# Reading a minibinder's interface with a nuclear transport factor 2 family protein

The surface covered by this binder is a patchwork of helices, strand edges and loops, mixing hydrophobic side chains with charged and polar ones. It belongs to a nuclear transport factor 2 family protein from Fodinicola feengrottensis, which the 69-residue minibinder meets mainly through its second and third helices.

Target sequence: MTDTTVITRMLFAIDALDWATVRKCLADQVELDYTSLFGGEPQTIAADTLLEQWSGLLPGFDATQHLTGPVVETADDRIETHVRAVHVLGDEVWGVHGHYVADLRDDRICALTLRLFYQDGNRDLPAAALERAKNLATTLNQPKRRRACLLIPGG

Starting binder sequence: NLSPAEQAEALKEYMRDGGEDPQATFFALLDIILALEKELQNGEIDKEEYEKIADELIEEFREFMRARN

Modelled complex:
């Protein structure tokens, strides 16, 4: 029986910045297709590399929340769900609204596709979050600050 | 292999030349920033150098994405 919960468990863990749980949801190599959002071509990337990349961006937001609809199995080892992903930084938000398709191998995600419907809010927020995350890194000359995974406004 | 600073220059050139793969560009940007952070943590570059390289790279990416909209 296909594990239809793996994508929702991963998204919840992403929003909590719980990289250990995210890693368990991923195969060792992941085909990532966010081309509907960014353009370009799909990439195959090691899960550990992807986690490093996400960990360099997502803490730059004050919060993220990926809400899904019901997850359905649409083919052998393929699950799909709607997604509304909000990203918060200060008083600004960036919303990504679409559809996820995930292919599974041994109940782990080995391909993840975003089919974008639309975006709203401030589309510069990914760059702003990178700046914020970079500035957090430059505070290493100060006592280390810990960002609790539960400091999500309204969440 | 290129240093993170050299990778940043190559990626900026790619973006200025109208590079064809924005997804790969975005994830390469993340990888380079992380590598620069490691260099800063290891004392291989100082804060001014880190900020200059990272800020220029991020600004180039903003321009790259605006041009594609």

All structures and binding effects here are computed by a model, and none is measured. Each candidate adds mutations to the binder that is the running best and is compared with it.

## Leu30Ile

Is the Leu30Ile candidate expected to keep, gain or lose binding to the target?

Result: It is likely to gain a great deal, and becomes the running best. In helix 2, leucine lies against the target's Gln53 and Leu130; isoleucine keeps both and adds Leu57. The binder's Phe26 also reaches target Pro126, and its Gln23 hydrogen-bonds to target Gln43. Branching nearer the backbone seems to fit this hydrophobic patch better.

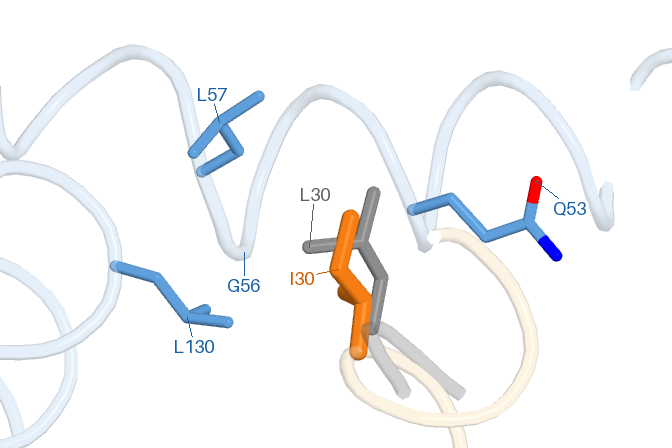
Leu30Ile beside target Gln53, Gly56, Leu57 and Leu130, with the old side chain gray, the new one orange and target residues blue. These views use one predicted model apiece and draw its polar contacts as dashes; the description keeps to bonds found in a majority of the models.

## Leu40Met

What impact does Leu40Met have on binding strength?

Result: Predicted strength is essentially unaffected, so Leu40 stays. Both side chains rest on the target's Thr138 from late in helix 2. The binder's Lys47 and Glu51 also pick up contacts with that threonine, to no evident benefit.

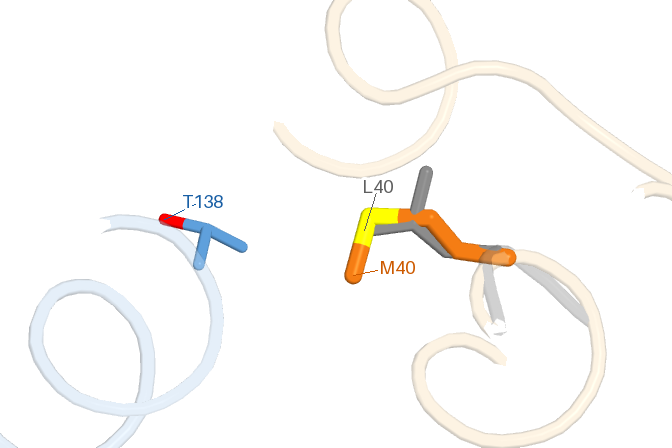
Leu40Met with target Thr138.

## Leu34Val

What's the verdict on Leu34Val?

Result: Unfavourable, with weaker predicted binding, and it is dropped. Valine touches the target's Glu52 from helix 2 just as leucine does, but the binder's Gln23 loses its hydrogen bond to target Gln43. The shorter side chain may cover this spot less well, and valine is generally less comfortable in a helix.

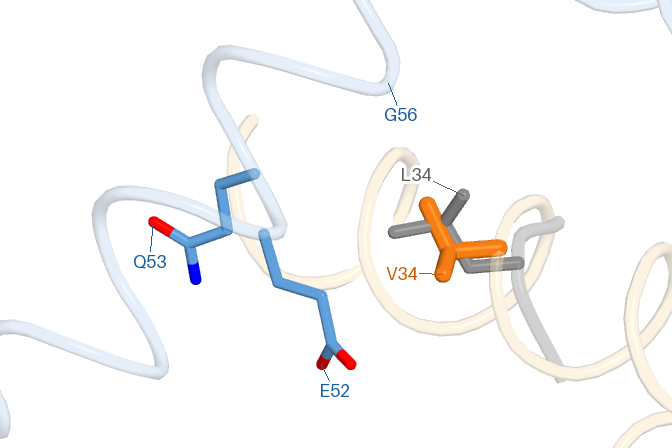
Leu34Val near target Glu52, Gln53 and Gly56.

## Ala24His + Ile58Leu

Is the Ala24His + Ile58Leu candidate predicted to bind more strongly?

Result: No, it appears to bind far more weakly, and neither mutation is kept. Histidine in helix 2, like alanine, only grazes the target's Gln43. In helix 3, leucine holds target Leu130, Glu131 and Lys134 but lets go of Ala127, while the binder's Arg62 stops packing against target Asp124. This suggests a poorer fit for helix 3, though either mutation could be responsible.

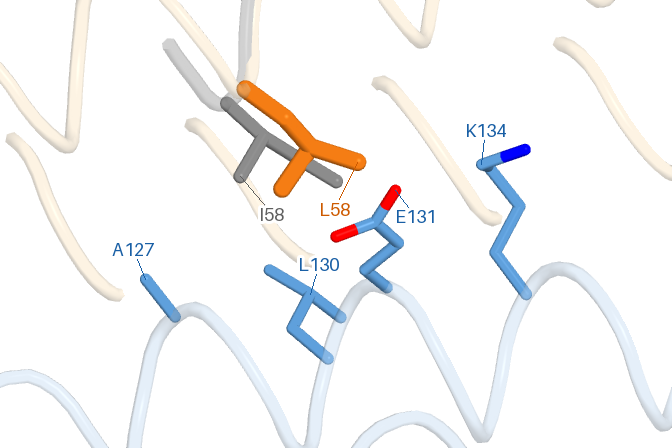
Ile58Leu among target Ala127, Leu130, Glu131 and Lys134.

## Phe26Ile

Should Phe26Ile be expected to keep, gain or lose binding?

Result: It is likely to lose heavily, so Phe26 remains. From helix 2, the ring spans the target's Phe38, Leu57 and Pro126, whereas isoleucine reaches only Phe38. The binder's Ile30 loses Leu57 too. Being hydrophobic is apparently not enough here without the breadth of the ring.

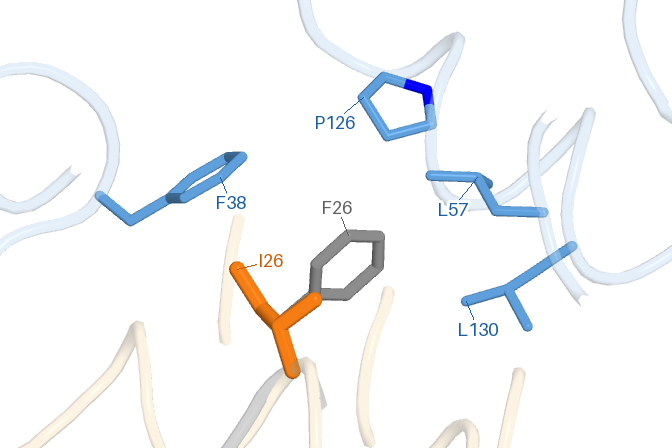
Phe26Ile with target Phe38, Leu57, Pro126 and Leu130.

## Gln41Arg

How does Gln41Arg affect binding strength?

Result: The modelled strength is about the same, and the running best stands. Glutamine touches the target's Asn141 from the far end of helix 2, while arginine finds no lasting partner. That peripheral contact seems dispensable.

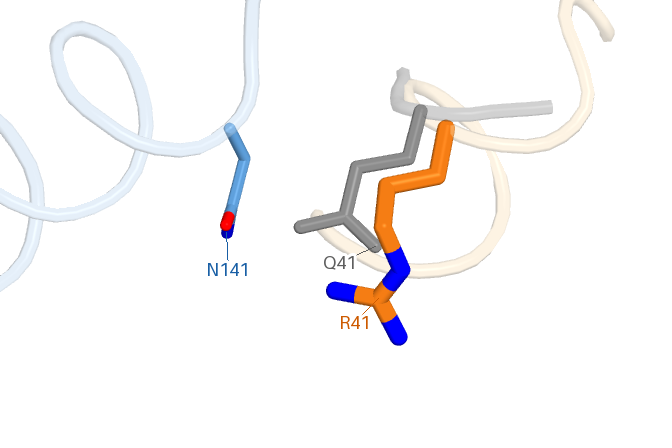
Gln41Arg beside target Asn141.

## Asp21Asn

What is the verdict on Asp21Asn?

Result: Favourable, as predicted binding improves, and this becomes the running best. In the loop before helix 2, aspartate lies against the target's Gly40 and hydrogen-bonds to the backbone of Glu41. Asparagine does both and also packs against Glu41. Removing a negative charge beside a glutamate plausibly eases repulsion while preserving the bond.

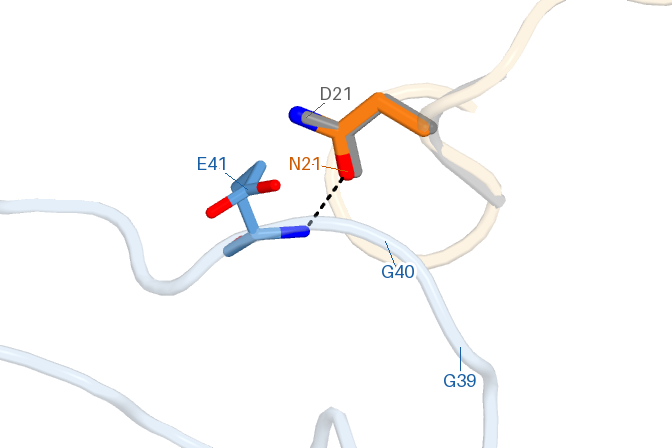
Asp21Asn at target Gly39, Gly40 and Glu41.

## Phe27Met + Glu51Asp

Is Phe27Met + Glu51Asp predicted to bind the target more strongly?

Result: Yes, it appears to, and both mutations enter the running best. In helix 2, phenylalanine contacts the target's Leu32, Leu50 and Gln53; the more flexible methionine keeps Gln53 and trades the leucines for Gln43 and Ile45. In helix 3, glutamate only brushes target Lys134 and Thr138, whereas the shorter aspartate forms a salt bridge with Lys134. Either change could help, and neither is tested alone.

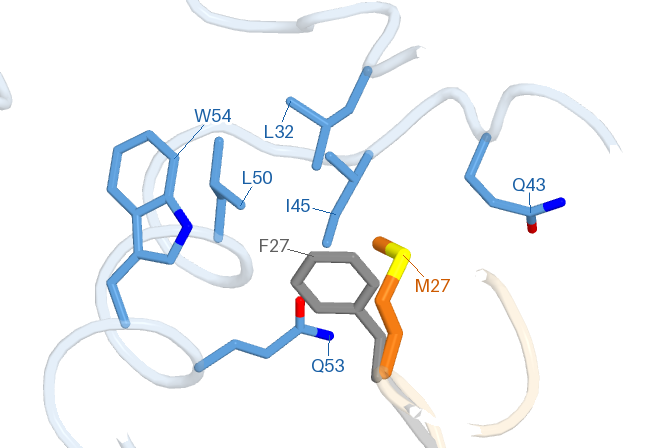
Phe27Met among target Leu32, Gln43, Ile45, Leu50, Gln53 and Trp54.

## Glu20Val + Asp55Ile

Is Glu20Val + Asp55Ile expected to keep, gain or lose binding?

Result: It is likely to keep it, and the pair is not adopted. Loop position 20 hardly meets the target's Gly40 with either residue. In helix 3, Asp55 forms a salt bridge with target Lys134 but sits near the like-charged Glu131; isoleucine instead lies against Leu136 and Thr138. Neighbouring contacts rearrange, and the gains and losses may cancel.

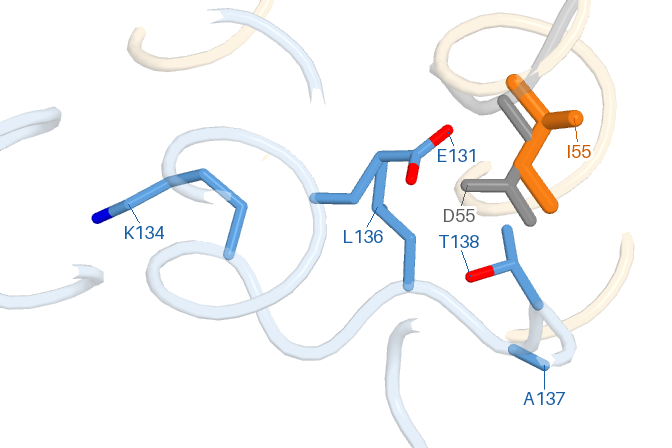
Asp55Ile with target Glu131, Lys134, Leu136, Ala137 and Thr138.

## Asp31Leu

What does Asp31Leu do to binding strength?

Result: Predicted strength decreases, so Asp31 stays. This helix 2 aspartate hydrogen-bonds to the target's Gln53. Leucine spreads across Thr49, Glu52 and Gln53, but its side chain cannot make that bond. Extra packing on so polar a surface seems a poor exchange, even with a new hydrogen bond to Gln53 involving the backbone at binder Met27.

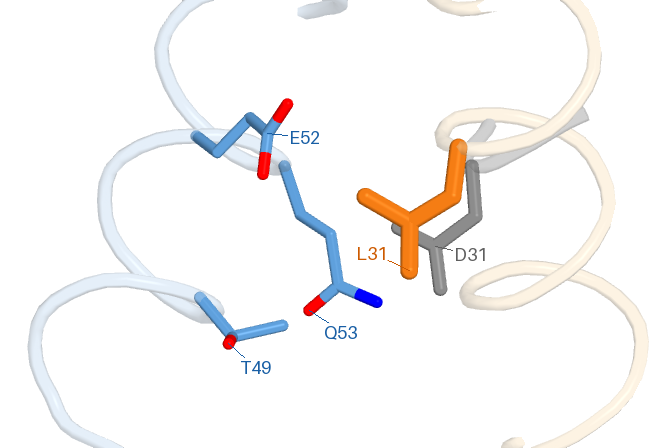
Asp31Leu facing target Thr49, Glu52 and Gln53.

## Ile33Glu + Ile58Leu

What's the verdict on Ile33Glu + Ile58Leu?

Result: Very unfavourable, with much weaker predicted binding, and both are discarded. Glutamate in helix 2 still touches the target's Leu130, putting a charge against a hydrophobic side chain. Leu58 keeps target Ala127 and Glu131 but loses Leu130 and Lys134, and the binder's Asp51 salt bridge disappears. Both candidates containing Ile58Leu fare badly, which casts suspicion on it without isolating its effect.

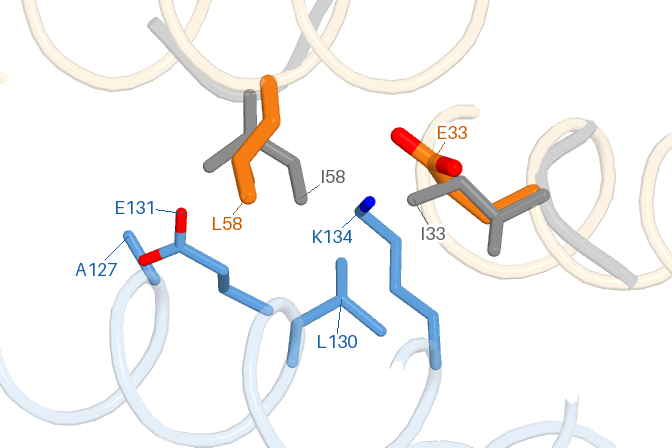
Ile58Leu and Ile33Glu with target Ala127, Leu130, Glu131 and Lys134.

## Pro22Leu

Is the Pro22Leu candidate predicted to bind more strongly?

Result: No, it appears far weaker, and Pro22 is retained. At the start of helix 2, proline nestles against the target's Phe38 and Gly39. Leucine keeps only Phe38, and the backbone hydrogen bond between binder Gln23 and target Gly39 is lost. The compact, rigid proline probably lets the two backbones approach closely.

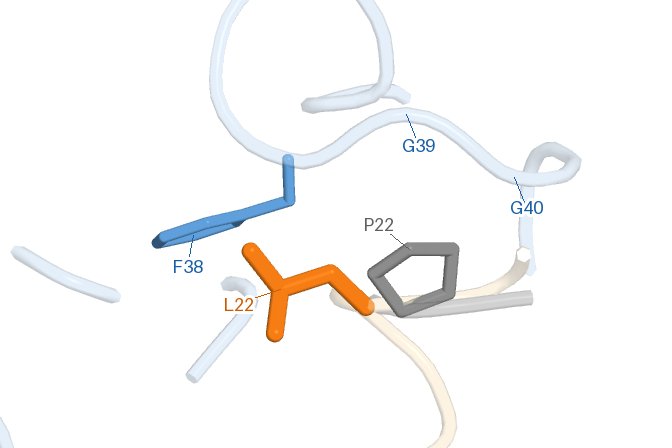
Pro22Leu against target Phe38, Gly39 and Gly40.

## Gln23Leu + Ile30Leu

Would Gln23Leu + Ile30Leu be expected to keep, gain or lose binding?

Result: It is likely to lose binding, and is set aside. Early in helix 2, Gln23 hydrogen-bonds to the target's backbone at Leu32, Tyr34 and Thr35. Leucine packs there and keeps the backbone bond to Gly39, but forfeits those side-chain bonds. Restoring Leu30 gives up target Leu57 and reverses an earlier large gain, so the cost of replacing Gln23 itself is uncertain.

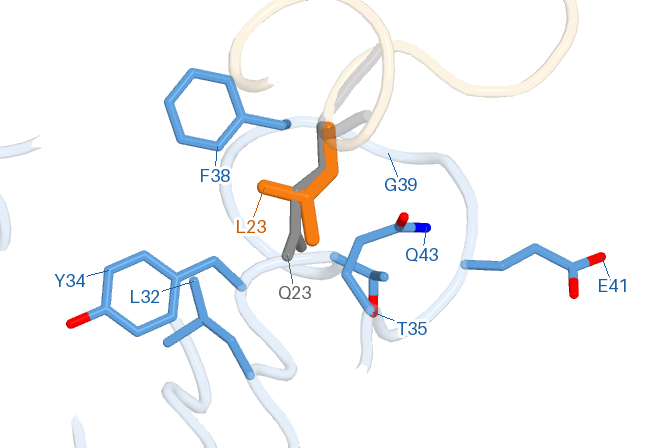
Gln23Leu with target Leu32, Tyr34, Thr35, Phe38, Gly39, Glu41 and Gln43.

## Ala24Leu

What impact does Ala24Leu have on binding strength?

Result: Computed strength is essentially unchanged, and Ala24 stays. Either residue rests on the target's Gln43 from helix 2, although leucine's arrival costs the binder's Gln23 its contact there. The position seems to have room for bulk without rewarding it.

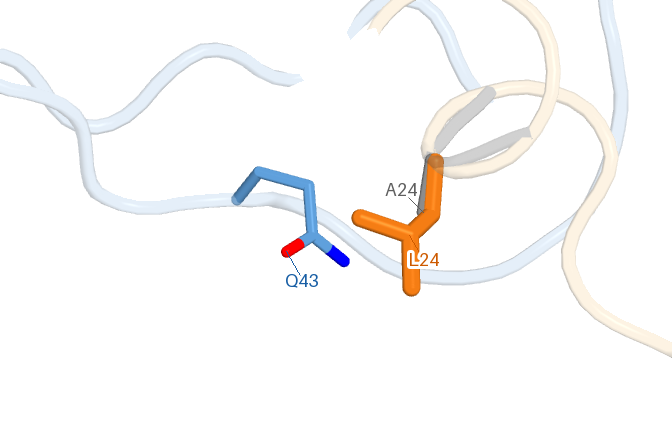
Ala24Leu beside target Gln43.

## Leu29His + Asp51Asn

What is the verdict on Leu29His + Asp51Asn?

Result: Strongly unfavourable, with far weaker predicted binding, so neither is kept. Leu29 in helix 2 lies against the target's Leu130, but histidine makes no stable contact. In helix 3, asparagine reduces the salt bridge with target Lys134 to a hydrogen bond. Hydrophobic cover and charge pairing go together, so their shares cannot be separated.

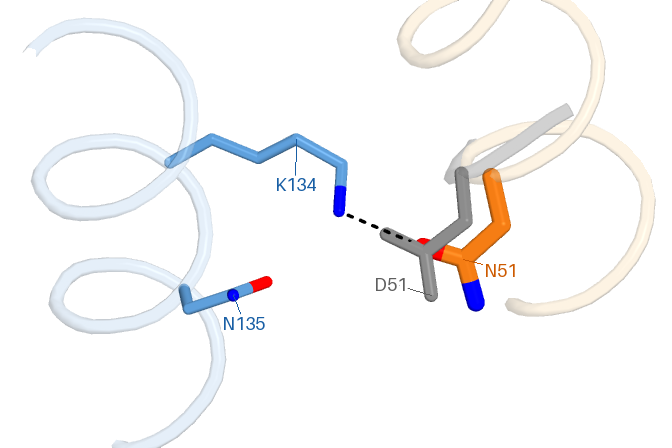
Asp51Asn near target Lys134 and Asn135.

## Arg62His

Is Arg62His predicted to bind the target more strongly?

Result: No, it appears to bind much more weakly, and Arg62 remains. From helix 3, arginine forms salt bridges with the target's Asp124 and Glu131. Histidine still packs against Asp124 and Ala127, but offers a hydrogen bond to Asp124 in place of the bridges. Shorter and mostly uncharged, it seems unable to serve this acidic pair.

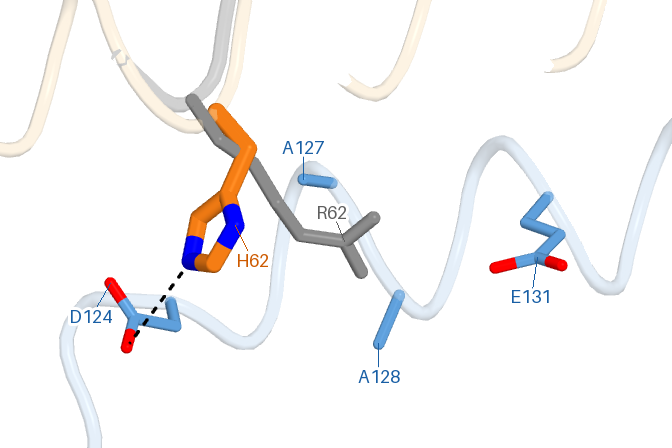
Arg62His with target Asp124, Ala127, Ala128 and Glu131.

## Pro22Gly + Leu34Val

Is Pro22Gly + Leu34Val expected to keep, gain or lose binding?

Result: It is likely to lose binding, and the running best holds. Glycine merely skims the target's Phe38 and Gly39, where proline sits snugly. Val34 still meets target Glu52, which gains a salt bridge from the binder's Lys38. Since Leu34Val alone is already predicted to weaken an earlier design, the loss cannot be pinned on glycine.

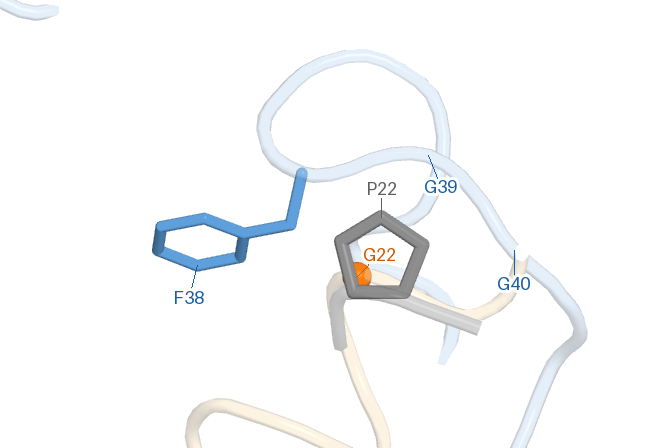
Pro22Gly at target Phe38, Gly39 and Gly40.

## Glu37Val

How does Glu37Val affect binding strength?

Result: Predicted strength is about the same, so Glu37 stays. This helix 2 glutamate scarcely reaches the target's Ala137 and Thr138, while valine settles against Ala137. The binder's Ile58 meanwhile loses target Lys134, which may offset the small hydrophobic addition.

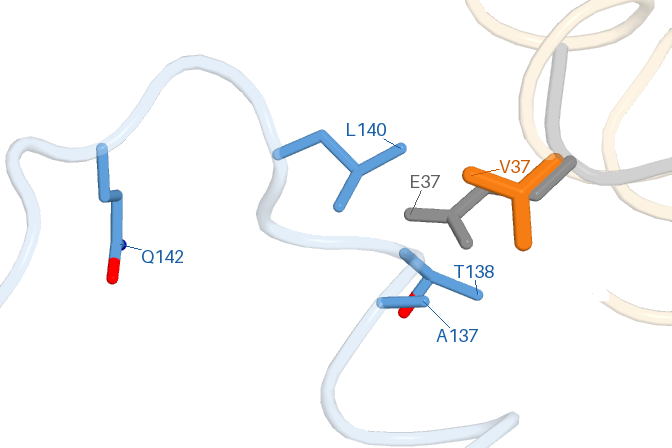
Glu37Val near target Ala137, Thr138, Leu140 and Gln142.

## Tyr50Trp

What's the verdict on Tyr50Trp?

Result: Neutral, with predicted binding about unchanged, and Tyr50 is kept. Both rings lie against the target's Lys134 and Thr138 from helix 3. With tryptophan, the binder's Ile33 and Glu37 gain contacts while Leu40, Lys47 and Ile58 give some up. The larger ring seems to redistribute the packing without improving it.

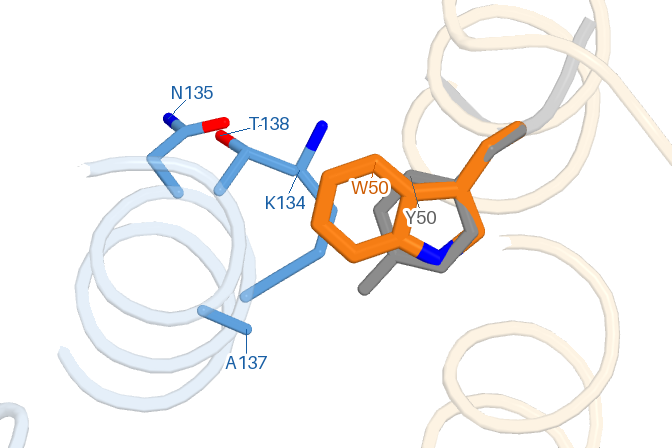
Tyr50Trp with target Lys134, Asn135, Ala137 and Thr138.

## The overall best design

The best design carries Asp21Asn + Phe27Met + Leu30Ile + Glu51Asp. It is predicted to bind far better than the starting binder, and its interface is modelled with confidence.

Final binder sequence: NLSPAEQAEALKEYMRDGGENPQATFMALIDIILALEKELQNGEIDKEEYDKIADELIEEFREFMRARN

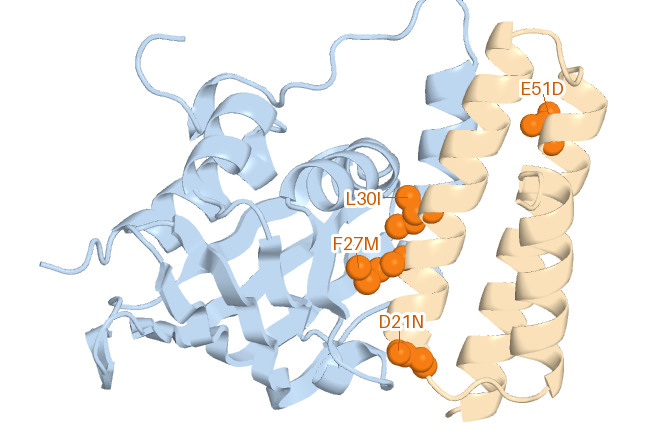
The whole final complex, with the target pale blue, the binder pale orange and side chains that differ from the start as orange spheres.

## What does this target want from a binder?

The predictions favour well-shaped hydrophobic side chains over the target's Phe38, Leu57, Pro126 and Leu130: a broad ring at binder position 26 and isoleucine at 30. They also support keeping Leu29, Ile33 and Ile58 against target Leu130, though that evidence comes from paired mutations.

At the target loop around Gly39, they favour a neutral hydrogen-bonding residue at binder position 21, followed by proline. Gln23 fits the nearby target backbone, but is never tested alone. Around the target's Glu52 and Gln53, the preferences are Asp31 for its hydrogen bond and leucine over valine at 34.

Along helix 3, the predictions favour a long, positive side chain at 62 for the target's Asp124 and Glu131. Asp51, which pairs with target Lys134, is favoured together with Met27. Binder positions 24, 37, 40, 41 and 50 tolerate the substitutions tried singly, without gain. The changes to avoid are those that shrink the ring at 26, put a bulky residue at 22, or trade away the hydrogen bond at 31 or the salt bridges at 62.